# Tuning an antibody Fv against a PqqD family protein

The target, a bacterial PqqD family protein: MKFKSSFELRDVCGEHVLLATGIENINFSSLINLNETAADIYKNFVEKEFELSDVVDFVEKNYEGADHAKIVEDITALFEKFRESGVVES

The starting Fv, numbered sequentially along each chain: VH: EVQLVQSGPEVKKPGASIKVSCRASGYTLTDLVITWVRQAPGQGLEWMGWINPNSGGTNSAQKFQGRVTMTTDTSTSTAYMEVRSLRSDDTAVYYCARYVLDEEENELFLYWGQGTLVTVSS VL: DIVMTQSPLSLPVTLGQPASISCRSSRGYLFGDDFYVVNWFQQRPGQSPRRLIHNTKNRDSGVPDRFSGSGSRTDFTLKISRVEAEDVGVYYCMQNEFGVQTFGQGTKVEIK

All structures and effects here come from prediction; no binding was measured.

## The target's strands and adjoining loop

Problem: Would heavy-chain Y99A + light-chain H54L outcompete the starting design?

Solution: No, it is predicted to lose. Y99 rested on target L31, while H54 lay against target E15 and hydrogen-bonded to the target's C13 backbone. Alanine lacks the ring and leucine the polar atoms, but without a reliable pose, blame cannot be assigned.

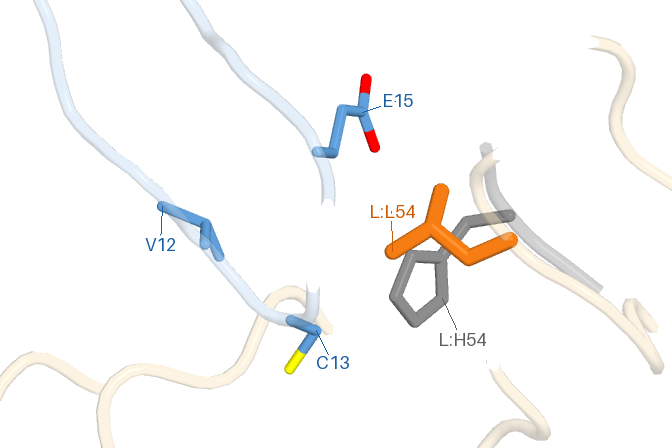
Light-chain H54L near target V12, C13 and E15, with the old side chain gray, the new orange and target residues blue. The close-ups each come from a single predicted structure, whose polar contacts are dashed; the text goes by what most predictions agree on, which may be fewer bonds.

Problem: Should heavy-chain L32A + light-chain E97Q bind worse than the working design?

Solution: Yes, weaker binding is predicted. The swaps shorten a side chain touching target L19 and neutralize the salt-bridge partner of target K81. Either could matter, as the variant cannot be confidently placed.

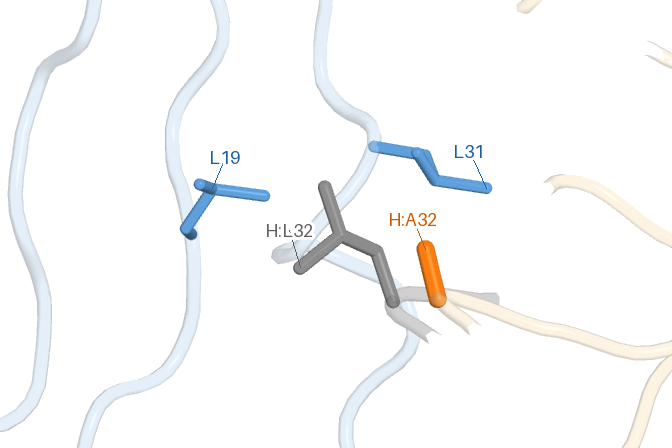
Heavy-chain L32A near target L19 and L31.

Problem: Should I prioritize heavy-chain G57Q + heavy-chain N106D?

Solution: No, predicted binding falls. G57 and N106 hydrogen-bonded to the target backbone at I26 and D11, respectively. Glutamine restricts backbone freedom, and aspartate cannot donate a side-chain hydrogen bond, though no dependable pose emerges to check either explanation.

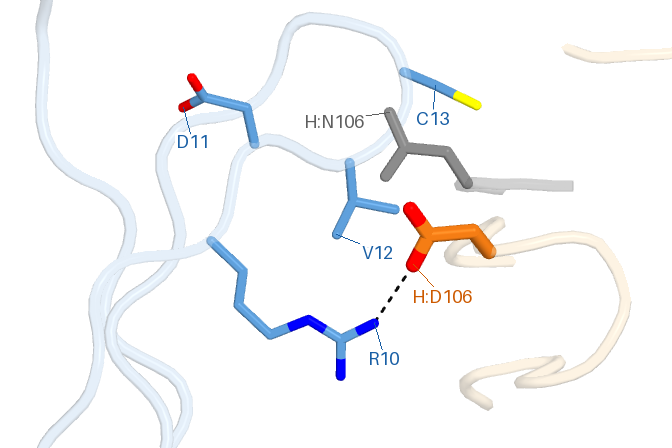
Heavy-chain N106D near target R10, D11, V12 and C13.

Problem: Would light-chain N58W + light-chain N96D outcompete the working design?

Solution: Yes, by a large predicted margin, and it becomes the working design. In CDR-L2, W58 trades a hydrogen bond to the target's C13 backbone for packing against C13 and G14. In CDR-L3, D96 only grazes target N33, N96's hydrogen-bond partner. Heavy-chain V33 and N52 gain hydrogen bonds to target S30 and F28, respectively. A ring may suit the exposed backbone at glycine, but neither swap is tested alone.

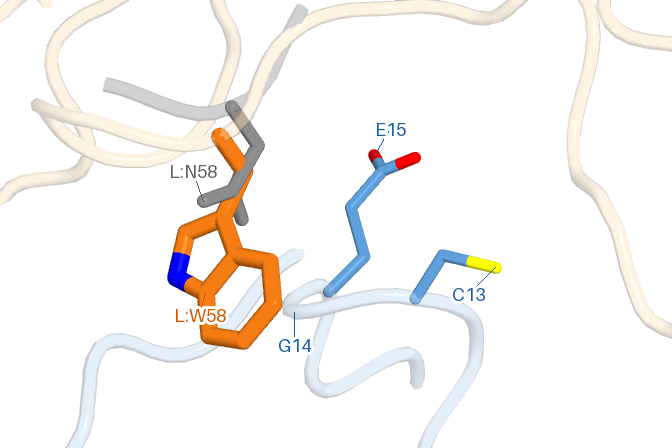
Light-chain N58W near target C13, G14 and E15.

## CDR-H2, CDR-H3 and their light-chain neighbors

Problem: Should heavy-chain N54I + light-chain D96S bind worse than the working design?

Solution: Yes, far worse, by prediction. N54 touched target I23 and D96 brushed target N33; neither replacement holds a steady contact. The heavy chain's new hydrogen bonds to target F28 and S30 also vanish, suggesting that this loop sits less securely.

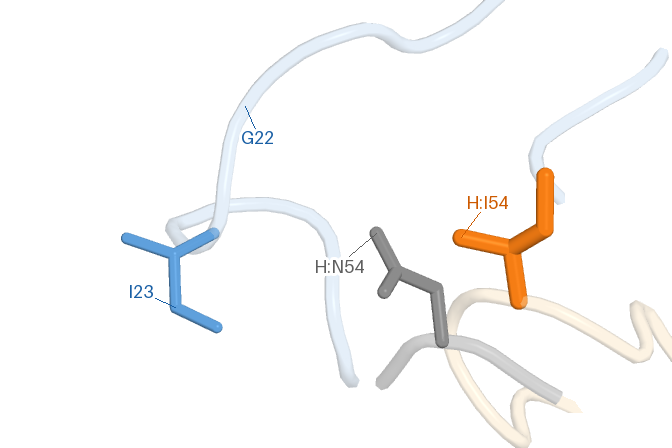
Heavy-chain N54I near target G22 and I23.

Problem: Should I prioritize heavy-chain L101Q + light-chain D96L?

Solution: No, predicted binding drops steeply, and the pose is uncertain. Polar glutamine replaces a leucine resting on hydrophobic target V12, while leucine replaces aspartate beside polar target N33. Both plausibly mismatch their surroundings.

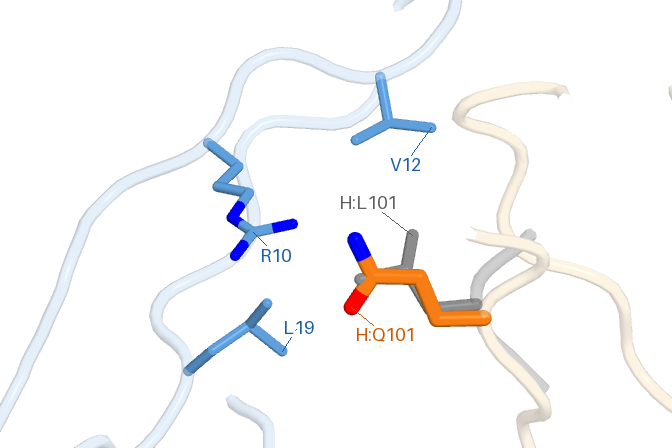
Heavy-chain L101Q, laid onto the earlier design's pose, near target R10, V12 and L19.

Problem: Would heavy-chain N52W + light-chain F35W outcompete the working design?

Solution: No, it is expected to lose badly. W52 touches target S30 but gives up N52's contact with S29 and hydrogen bond to the F28 backbone. In CDR-L1, W35 keeps target T37, D74 and L78, exchanging A38 for I75. With that helical site still occupied, the missing hydrogen bond is a reasonable suspect.

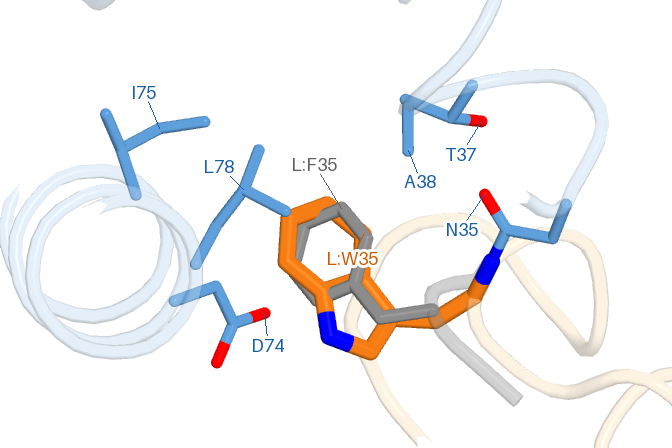
Light-chain F35W near target T37, A38, D74, I75 and L78.

Problem: Should heavy-chain N106W + heavy-chain E107M bind worse than the working design?

Solution: Yes, much worse, in the model. These CDR-H3 positions only skimmed the target; now W106 presses against target V12 and M107 against C13. However, heavy-chain V33 loses its bond to target S30, and W50 leaves target F28. Added bulk here may unseat contacts elsewhere.

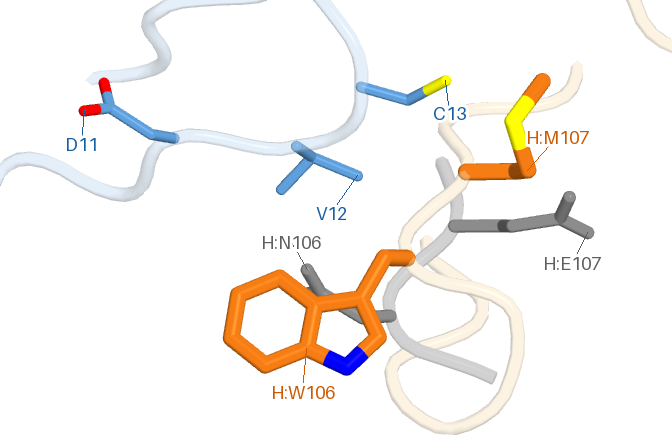
Heavy-chain N106W + E107M near target D11, V12 and C13.

Problem: Should I prioritize heavy-chain Y99L + light-chain Y29D?

Solution: No, binding is expected to fall. L99 hardly reaches target L31, which the tyrosine covered. D29 abandons Y29's contact with target D74, perhaps repelled by the like charge, and merely brushes target K70. Hydrogen bonds to target F28 and S30 disappear too.

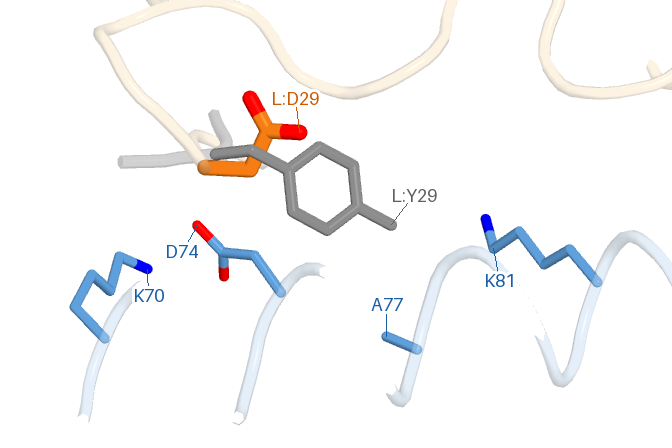
Light-chain Y29D near target K70, D74, A77 and K81.

Problem: Would heavy-chain N52R + light-chain F35V outcompete the working design?

Solution: No, a heavy loss is predicted. R52 keeps only target S30, forfeiting the hydrogen bond to F28. V35 retains target L78 but not T37, A38 or D74. Arginine seems too long for the bond, and valine too small for the helical site.

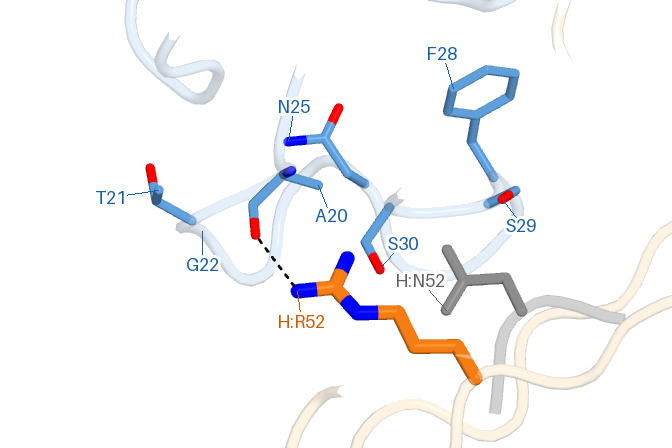
Heavy-chain N52R near target N25, F28, S29 and S30.

Problem: Should heavy-chain N52I + light-chain E97Y bind worse than the working design?

Solution: Yes, it is modelled as weaker. I52 touches target S29, but its side chain cannot hydrogen-bond to F28. Y97 lies against target K81 without the former salt bridge. Nonpolar contact apparently does not compensate for these polar pairings.

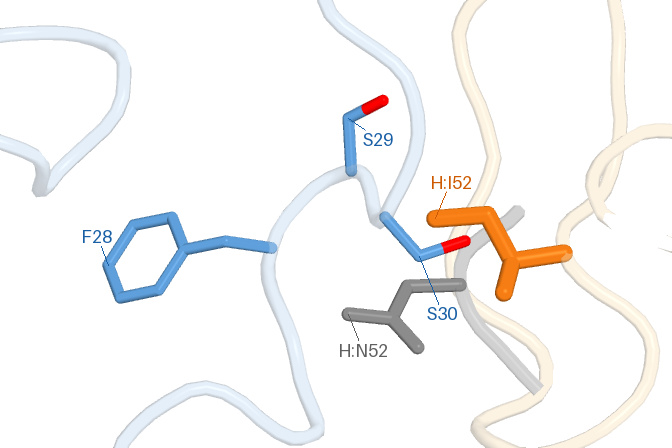
Heavy-chain N52I near target F28, S29 and S30.

## The target's helices and surrounding loops

Problem: Should I prioritize heavy-chain S55G + light-chain F98L?

Solution: No, computed binding declines. Heavy-chain position 55 only grazes the region of target I26 either way. F98 spanned target I32, L34, L78, K81 and F82, whereas L98 reaches just K81 and F82. The underfilled hydrophobic patch is the likelier cause.

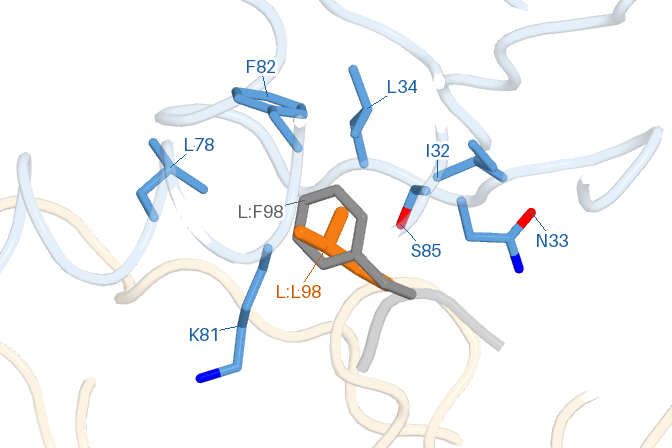
Light-chain F98L near target I32, L34, L78, K81 and F82.

Problem: Would light-chain Y29R + light-chain W58Y outcompete the working design?

Solution: Yes, it is predicted to win, and both swaps carry forward. R29 preserves the contact with target D74 and adds a salt bridge. Y58 releases target C13 but keeps a ring on G14, and heavy-chain N106 gains a hydrogen bond to target R10. Charge pairing fits the earlier loss with Y29D, though neither swap is isolated.

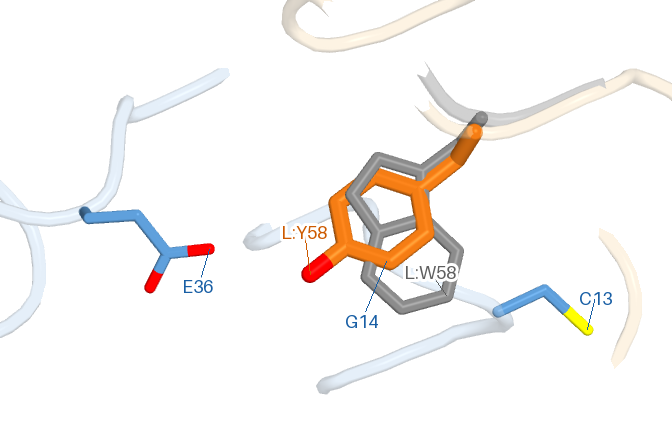
Light-chain W58Y near target C13, G14 and E36.

Problem: Should heavy-chain L101F + light-chain D34L bind worse than the working design?

Solution: Yes, it is expected to be far weaker. F101 meets target R10 instead of V12. L34 touches target T37 and D74 but loses D34's backbone hydrogen bond with target N35, although light-chain Y36 picks one up. Heavy-chain N52 also releases target F28, so the larger side chains may shift the fit.

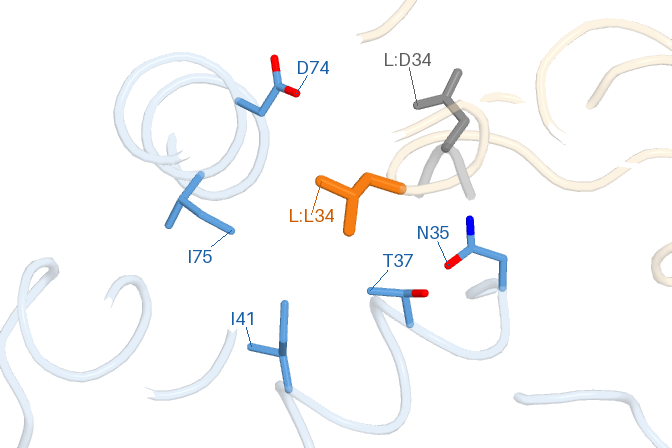
Light-chain D34L near target N35, T37, I41, D74 and I75.

Problem: Should I prioritize light-chain F35L + light-chain N55H?

Solution: No, predicted binding falls sharply. L35 holds target L78 but lets go of T37, D74 and I75, echoing valine. H55 exchanges a hydrogen bond to the target's G14 backbone for one to L34, and touches target E15. The lost helical packing probably contributes.

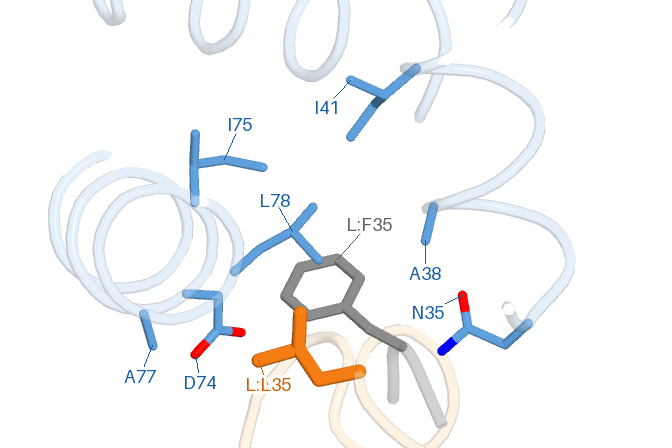
Light-chain F35L near target A38, D74, I75 and L78.

Problem: Would heavy-chain V33A + light-chain Q101F outcompete the working design?

Solution: Yes, a gain is predicted, making this the working design. In CDR-H1, V33 was by now only skimming target S29, S30 and L31; A33 forms a backbone hydrogen bond with S30. Heavy-chain L32 also reaches target S30, and Y99 hydrogen-bonds to target N33. The smaller residue may allow a closer approach. Light-chain position 101 has no steady target contact before or after, so contacts cannot explain any share it has.

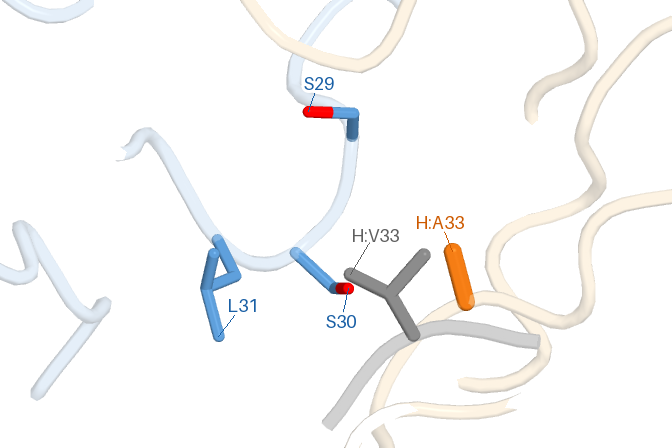
Heavy-chain V33A near target S29, S30 and L31.

Problem: Should light-chain H54K + light-chain F98E bind worse than the working design?

Solution: Yes, far worse by prediction, with no trustworthy pose. Lysine might complement target E15, but it replaces the histidine bonded to the target's C13 backbone. Glutamate brings charge to where F98 covered target I32, L34 and F82, probably a costly mismatch even beside K81.

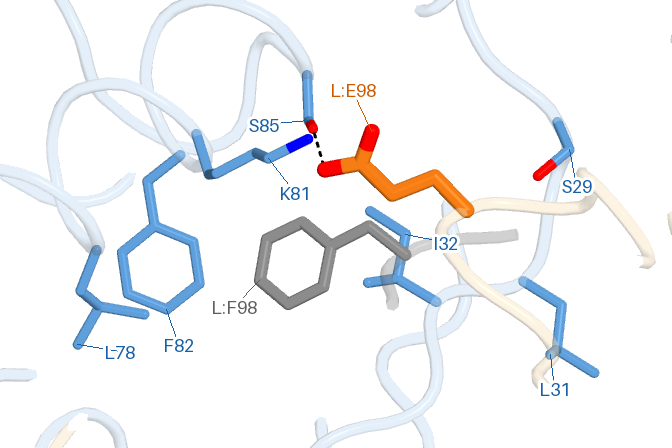
Light-chain F98E near target I32, L78, K81 and F82.

## What the target wants

The best design carries heavy-chain V33A and light-chain Y29R + N58Y + N96D + Q101F. It has a confidently modelled interface and is predicted to bind far better than the start.

Its sequence: VH: EVQLVQSGPEVKKPGASIKVSCRASGYTLTDLAITWVRQAPGQGLEWMGWINPNSGGTNSAQKFQGRVTMTTDTSTSTAYMEVRSLRSDDTAVYYCARYVLDEEENELFLYWGQGTLVTVSS VL: DIVMTQSPLSLPVTLGQPASISCRSSRGRLFGDDFYVVNWFQQRPGQSPRRLIHNTKYRDSGVPDRFSGSGSRTDFTLKISRVEAEDVGVYYCMQDEFGVFTFGQGTKVEIK

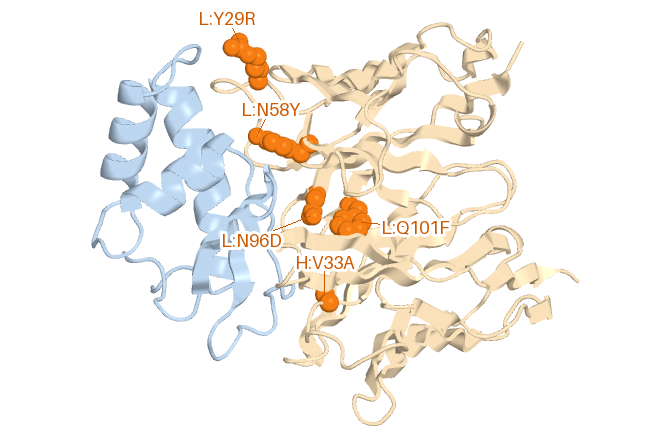
The final complex, target pale blue and binder pale orange, with side chains that differ from the start as orange spheres.

Because swaps came in pairs, preferences at single positions are inferences. The predictions favor phenylalanines at light-chain 35, against target T37, A38, I75 and L78, and at light-chain 98, over target I32, L34 and F82. Light-chain F31, never varied, also lies against the target's helices. An aromatic at light-chain 58 suits target G14, while heavy-chain Y99 and L101 cover target L31 and V12.

Along the target's loop, they favor a small residue at heavy-chain 33 and asparagine at heavy-chain 52, bonding to S30 and F28. Light-chain D34, H54 and N55 hydrogen-bond to target N35, C13 and G14, respectively, and light-chain D96 ends up bonded to target N33.

Opposite charges pair heavy-chain E103 with target R10, light-chain R51 with target E15, and light-chain E97 with target K81. Arginine at light-chain 29 appears helpful, although its bridge to target D74 is absent from the final model.

The predictions discourage shrinking the aromatic anchors, placing polar groups on hydrophobic patches, replacing heavy-chain N52, and adding bulk at heavy-chain 106 and 107.